# Substitutions in a minibinder against a bacterial isomerase

The target is bacterial 1-(5-phosphoribosyl)-5-[(5-phosphoribosylamino)methylideneamino] imidazole-4-carboxamide isomerase.

Target sequence: MDVIPAIDLLGGQCVRLFQGDYDQAEVYGKDPVGMALRWAEAGAQRLHLVDLDGAKEGSPVNAEAIATIAQRLSIPVQVGGGLRDRDTVARLLDSGVERAILGTVAVERPALVEALAGEFPGQIAVGIDARSGKVATRGWLEDSGLTAVALAQQMADLGACALICTDIGRDGTLQGPNLEELRAIAAAVSIPVIASGGVGSLTDLLSLLPLEAQGVSGVIVGKALYTGAVDLQEALRAIGSGRWQDVAVDDSSRLA

Starting binder sequence: SYRFTEEEFAAGLGDPDRFRDFLRRLRRARREGAEIEGDSADFDAAAFLGAFNVDVFLDYLDR

Folding the sequences together gives this model.
């Protein structure tokens, strides 16, 4: 299971929102580049960035910091927020970002997803943000009436390379992941599903492992890393890329 | 052989003492080379044991 640290950018700072509420932002750092480097040095194999200013404004805002992170890190970086047209996505990917994550625009203009996935194969992911199985749009302020499962199937059919599935009601709450919804989404598609929202403990991370064989290949961890409720190196040793580092391969014991 | 159920796993997620006992039984079964069985198509206990570092989780639960 890939354990993916998140950095949310608001006003050039590292923040977390409570349930997507911009009025409930908590600041966790003033140096996004330095924070990204620390996560990579701790052993992260992918970094998740959200341009919250870009998401709110509908166009990229933190592009310089994002480009610096993508160029400085040796691990793949994925970015969401304010990605509404081909030229914006193309510039982001050209700066060294591995995957562009489309949110609201994927719901409103699905033909753009298909076109971008065709031009940039393996580099266009879709964020599915849901509350009680219903898709939310416009920064989580409106319910679309569309189910998360139906949107997942549509985006996979259009050529999305992965799905980032956020439970809005659990995001920033540390109440644990929505296992039932993740199972339903993963069963409906054959592309990788990345869990987001509600992880508050190492036990919550373990709860996702039965879903790995069903297509939930990664988990995004935000607030829990900043509060210390989850230690990244411990999580990587337990369920992540580091879980095999303690196992000798030369006739010694295997991982217990 | 040892048998592990999805119900026992789910109960352990909400109860650290139960989860510790579940994980200790699972580690013991592996150390003894015993056959490890699940109870349903949705829970493969042998594959689950192979998917994580049980000692890291037991150290975490013992804090």
């Amino acid at each position: 299971m890939d354990v993916i640290p998140a950095i949310d950018l608001l006003g050039g700072q590292c923040v977390r929102l409570f349930q997507g509420d911009y009025d409930q932002a908590e600041v966790y750092g003033k140096d996004p580049v330095g924070m990204a480097l620390r996560w990579a040095e701790a052993g992260a194999q992918r970094l998740h960035l959200v341009d919250l200013d870009g998401a709110k404004e509908g166009s990229p805002v933190n592009a310089e910091a994002i480009a610096t992170i993508a160029q400085r890190l040796s691990i793949p970086v994925q970015v969401g927020g304010g990605l509404r047209d081909r030229d914006t996505v193309a510039r982001l990917l050209d700066s060294g970002v591995e995957r562009a994550i489309l949110g609201t625009v994927a719901v409103e203009r699905p033909a753009l997803v298909e076109a971008l996935a065709g031009e940039f194969p393996g580099q266009i992911a879709v964020g599915i943000d849901a509350r009680s199985g219903k898709v939310a749009t416009r920064g989580w302020l409106e319910d679309s009436g569309l189910t998360a499962v139906a949107l997942a199937q549509q985006m996979a059919d259009l050529g999305a390379c992965a799905l980032i599935c956020t439970d809005i009601g659990r995001d920033g709450t540390l109440q644990g992941p929505n296992l039932e919804e993740l199972r339903a989404i993963a069963a409906a598609v054959s592309i990788p599903v990345i869990a987001s929202g509600g992880v508050g403990s190492l036990t919550d991370l373990l709860s996702l492992l039965p879903l790995e064989a069903q297509g939930v290949s990664g988990v995004i961890v935000g607030k829990a890393l900043y509060t210390g409720a989850v230690d990244l190196q411990e999580a990587l040793r337990a369920i992540g890329s580091g879980r095999w580092q303690d196992v000798a391969v030369d006739d010694s014991s295997r991982l217990a | 052989s040892y048998r592990f159920t999805e119900e026992e796993f789910a109960a352990g997620l909400g109860d650290p003492d139960r989860f510790r006992d579940f994980l200790r039984r699972l580690r013991r079964a592996r150390r003894e080379g015993a056959e490890i069985e699940g109870d349903s198509a949705d829970f493969d206990a042998a594959a689950f044991l192979g998917a994580f570092n049980v000692d890291v989780f037991l150290d975490y639960l013992d804090r």

Nothing here is measured in the lab: structures and outcomes alike are computed predictions.

## Trial 1: V56→M

The starting binder is the first template, the best design so far. Its V56, in helix 4, rests against target R237 and A238. For the V56→M variant, predicted affinity holds roughly steady.

Methionine also reaches target E234, and the binder shifts. Its R30 gains a salt bridge to target D246, but its F9 and F48 lose some packing and its N53 loses a backbone hydrogen bond. These changes may cancel out, and the template keeps valine.

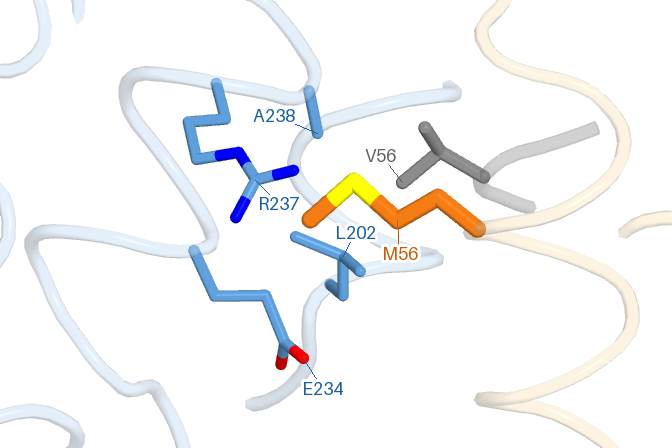
V56→M beside target E234, R237 and A238, with the old side chain gray, the new one orange and target residues blue. Here and below, any dashes link polar atoms that lie close in one sampled model; the text follows the consensus of the predictions, so the two can differ.

## Trial 2: N53→W

Binder loop residue N53 touches target A238, and their backbones share a hydrogen bond. For this binder, N53→W is predicted to hinder binding severely.

No reliable binding arrangement emerges. Tryptophan has the same backbone groups, so its bulk or its effect on loop shape is the likelier problem. Asparagine stays.

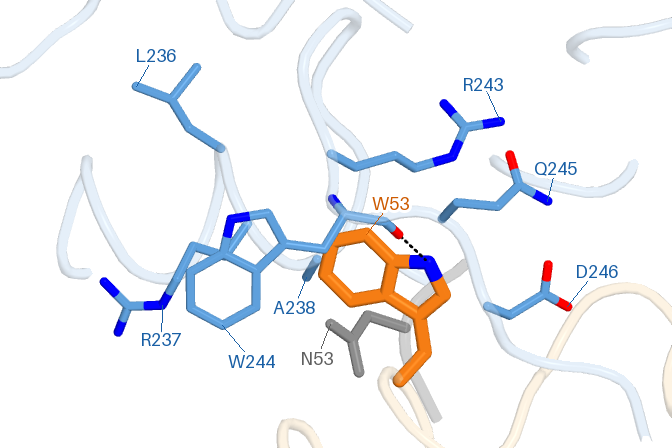
N53→W among target R237, A238, R243 and W244.

## Trial 3: F57→Y/Y60→Q

In binder helix 4, F57 nestles among target L202, L206, A238 and I239, while Y60 leans on target L202. Should F57→Y/Y60→Q be made, recognition of the target is expected to deteriorate sharply.

The variant cannot be placed with confidence and is dropped. Tyrosine may bury a hydroxyl among nonpolar groups, and glutamine offers less hydrophobic surface, so either could be responsible.

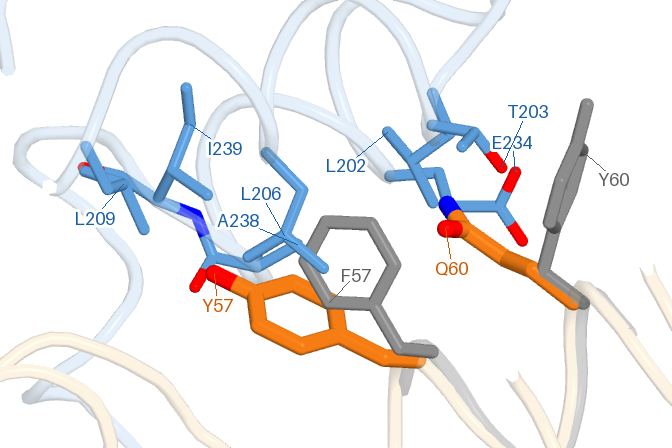
F57→Y/Y60→Q overlaid on the template's pose, near target L202, L206, A238 and I239.

## Trial 4: G50→I

G50, in binder helix 3, only grazes target W244. Following G50→I, the modelled complex shows essentially unchanged binding.

The binder shifts, and isoleucine meets target L206. Binder F43 gains contact with target P210, and binder A46 and L49 with target L209, while binder F48 loses all three of these partners. One hydrophobic arrangement apparently replaces another, and glycine stays.

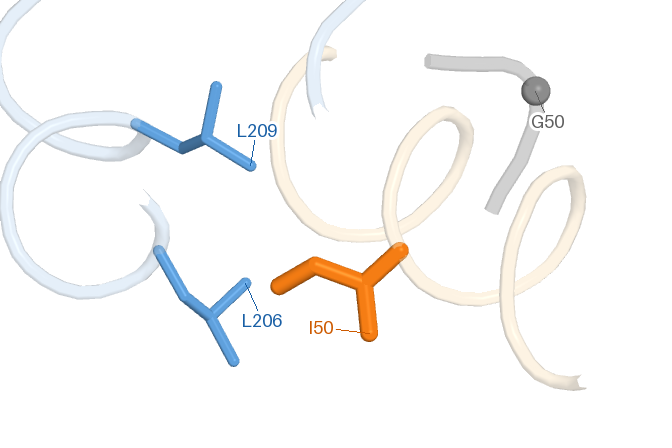
G50→I near target L206 and L209, with the old binder overlaid on the new pose.

## Trial 5: R30→N/V56→D

R30, in binder helix 2, hydrogen-bonds to the backbone of target L255, and binder V56 contacts target R237 and A238. For the R30→N/V56→D variant, predicted affinity declines steeply.

There is no dependable pose to inspect. Asparagine may be too short for the hydrogen bond, and aspartate puts a charge at a packing site near target E234. Neither is kept.

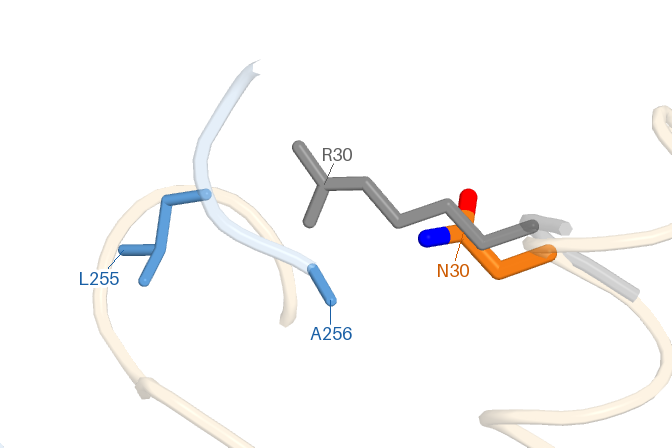
R30→N overlaid on the template's pose, near target L255 and A256.

## Trial 6: F19→Y/F57→S

F19, in binder helix 2, lies against target T203 and L206, while binder F57 covers the nonpolar patch around target L202 and I239. For this binder, F19→Y/F57→S greatly hinders predicted binding.

The binder's placement becomes uncertain. Serine probably leaves the patch unfilled, though the added hydroxyl at position 19 may also matter. The template stands.

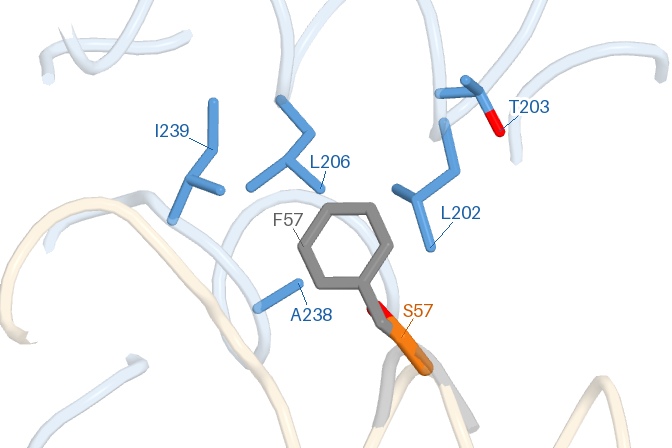
F57→S overlaid on the template's pose, near target L202, L206, A238 and I239.

## Trial 7: F19→L

Binder F19, which touches target T203 and L206, now changes alone. Should F19→L be made, recognition of the target is expected to improve greatly.

Leucine keeps the contact with target L206 and gives up T203. The contacts alone do not explain the gain, but a smaller nonpolar side chain may fit more comfortably than a rigid ring. This variant becomes the template.

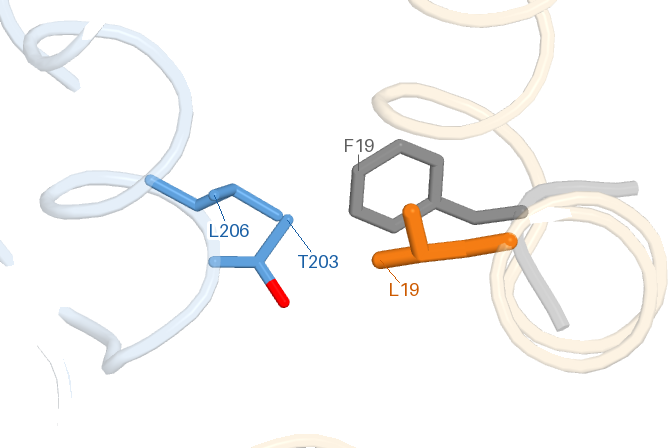
F19→L beside target T203 and L206.

## Trial 8: F9→S/Y60→E

F9, in binder helix 1, spans target L206, S207 and P210, and binder Y60 touches target L202. Following F9→S/Y60→E, the modelled complex shows severely impaired binding.

No convincing pose is found. Replacing two aromatic rings with polar groups plausibly removes needed packing, though their separate effects are unknown. Both rings stay in the template.

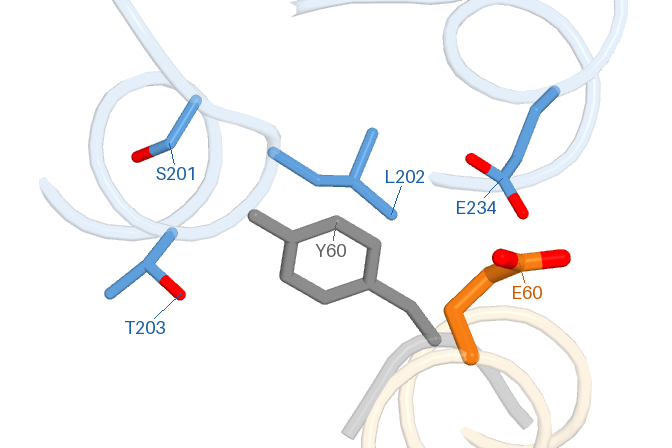
Y60→E overlaid on the template's pose, near target L202, T203 and E234.

## Trial 9: V56→S/L61→M

In the template's helix 4, V56 contacts target E234, R237 and A238, while L61 just brushes target T203. For the V56→S/L61→M variant, computed affinity declines.

Serine retains only target A238, and methionine finds no steady partner. The binder shifts and its F43 meets target P210, but this may not repay the packing lost at position 56. The pair is dropped.

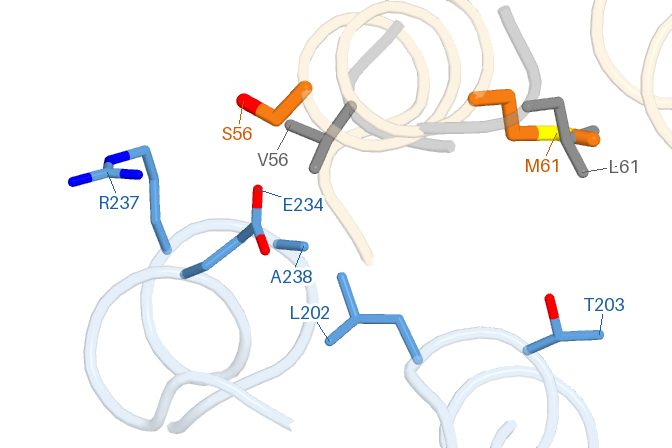
V56→S/L61→M near target T203, E234, R237 and A238.

## Trial 10: F9→Q/L19→N

Binder F9 and L19 both press on target L206, with F9 also reaching target S207 and P210. For this binder, F9→Q/L19→N is predicted to hinder binding greatly.

The complex cannot be modelled reliably. Two polar amides probably make poor cover for the target's leucine, although neither can be blamed alone. The template is unchanged.

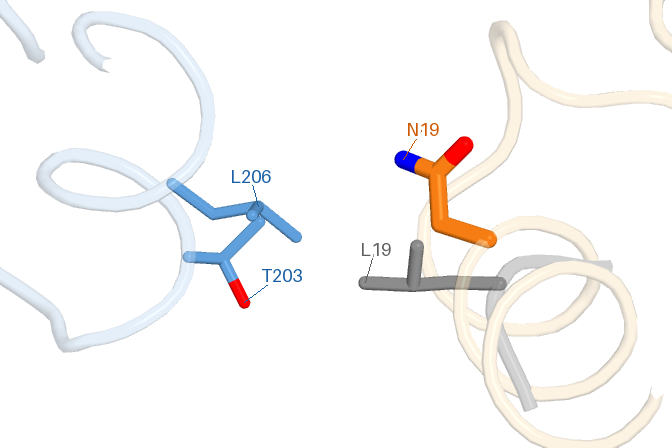
L19→N overlaid on the template's pose, near target T203 and L206.

## Trial 11: F48→L

F48, in the template's helix 3, sits against target L209 and P210. Should F48→L be made, predicted recognition of the target will continue largely unaltered.

Leucine preserves both contacts, suggesting that they do not require an aromatic ring. With no clear gain, the template stands.

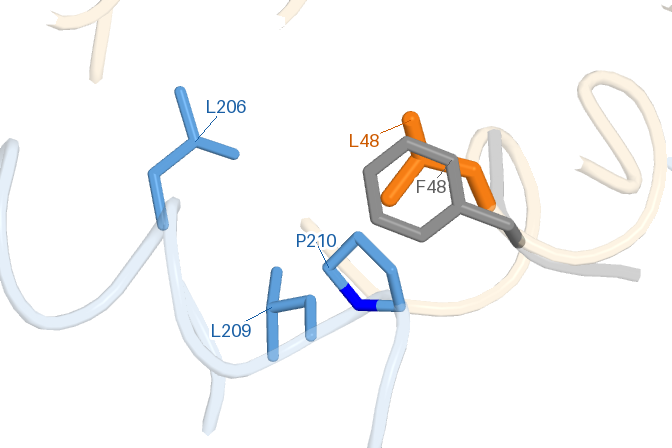
F48→L beside target L206, L209 and P210.

## Trial 12: V54→H/V56→Y

In binder helix 4, V54 skims target D246, and V56 meets target E234, R237 and A238. Following V54→H/V56→Y, the modelled complex shows greatly impaired binding.

Histidine makes no steady contact. Tyrosine packs against target E234 and R237 and hydrogen-bonds to E234, but loses A238. Binder D42 gains a backbone hydrogen bond to target R183, and binder F43 touches target P210. The added contacts do not explain the decline; tyrosine may fit poorly, or histidine may disturb the helix. Both valines stay.

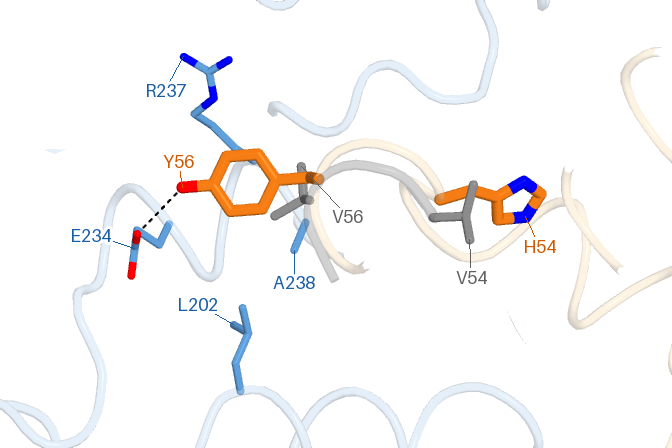
V54→H/V56→Y with target E234, R237 and A238.

## Trial 13: D55→Y/R63→P

D55, in binder helix 4, lies near the like-charged target D246, and the binder's terminal R63 forms a salt bridge with target E234. For the D55→Y/R63→P variant, predicted affinity declines sharply.

No trustworthy pose results. Any relief of repulsion may be outweighed by tyrosine's bulk or by proline's inability to form the salt bridge. Neither is kept.

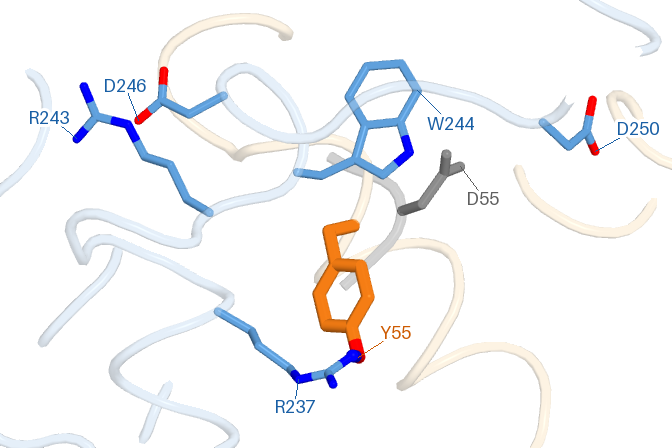
D55→Y near target R243, W244 and D246.

## Trial 14: G38→S/F52→M

G38, in binder strand 2, has no steady target contact, while binder loop residue F52 lies on target L206 and L209. For this binder, G38→S/F52→M helps predicted binding.

Methionine keeps both contacts, and serine makes no lasting one. Binder L23 now reaches target L206, and binder F43 meets target P210. Flexible methionine may let its neighbours settle closer, though serine could contribute through the fold. Both substitutions enter the template.

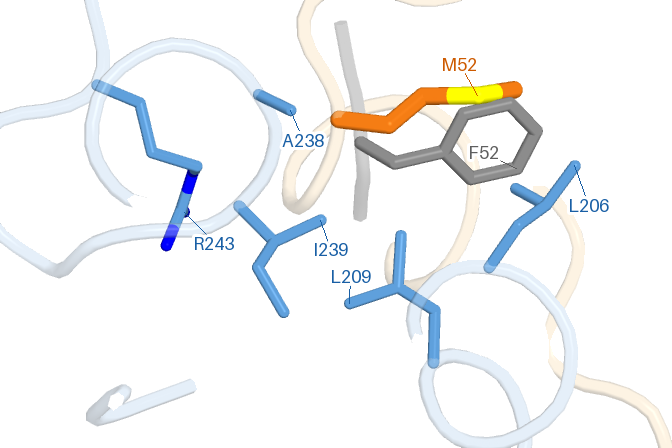
F52→M near target L206, L209 and I239.

## Trial 15: D42→E/F48→L

In this template, loop residue D42 has a backbone hydrogen bond with target Q214, and F48 touches target L206, L209 and P210. Following D42→E/F48→L, the modelled complex shows improved binding.

Glutamate only grazes target R183 and Q214, while leucine retains target L209 and P210. Binder E6 gains a salt bridge to target R183, and binder F9 gains contact with target S207. Since F48→L alone is neutral on the previous template, the benefit may come from glutamate, the pairing or the changed surroundings. Both are carried forward.

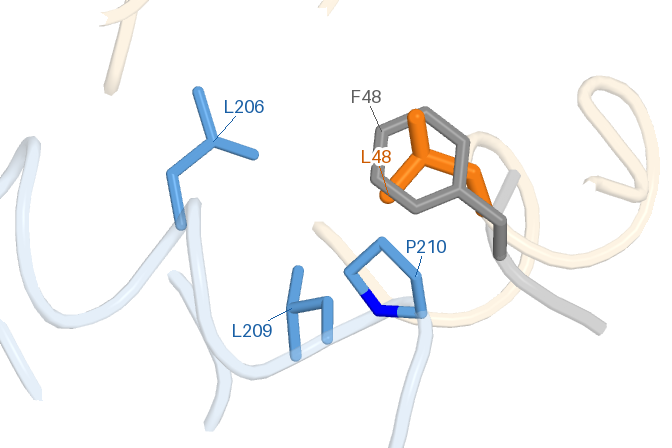
F48→L with target L206, L209 and P210.

## The design with F19→L/G38→S/D42→E/F48→L/F52→M

The trial 15 variant is the best overall, with a confidently modelled interface and far better predicted binding than the starting binder.

Final sequence: SYRFTEEEFAAGLGDPDRLRDFLRRLRRARREGAEIESDSAEFDAAALLGAMNVDVFLDYLDR

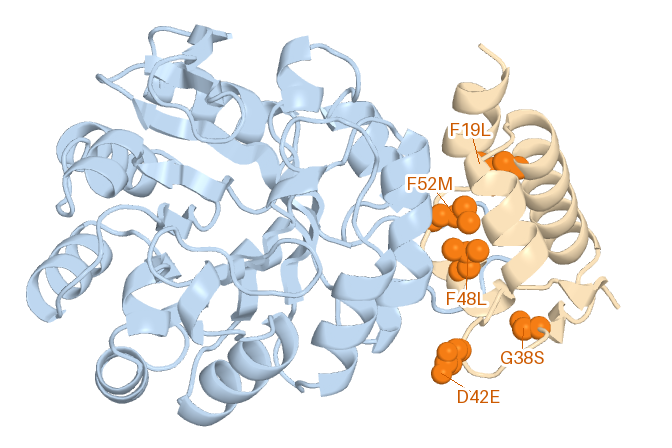
The whole final complex, with the target pale blue, the binder pale orange and side chains that differ from the start as orange spheres.

The predictions favor nonpolar cover for target L202, L206, L209, P210, A238 and I239. Binder F9, F57 and Y60 supply aromatic rings, while L19, L23, L48 and M52 supply aliphatic packing. The clearest single preference is leucine over phenylalanine at binder position 19. Position 48 accepts either, and position 56 suits valine or methionine.

Around this core, the favored design pairs binder E6 with target R183 and binder R63 with target E234. Binder N53 and G50 add backbone hydrogen bonds to target A238 and Q245, respectively.

The predictions disfavor tryptophan at binder position 53. Paired substitutions also argue, less directly, against polar groups at positions 9, 19, 56 and 57, and against glutamine or glutamate at 60. Well-fitted hydrophobic side chains appear to matter more to this target than extra contacts.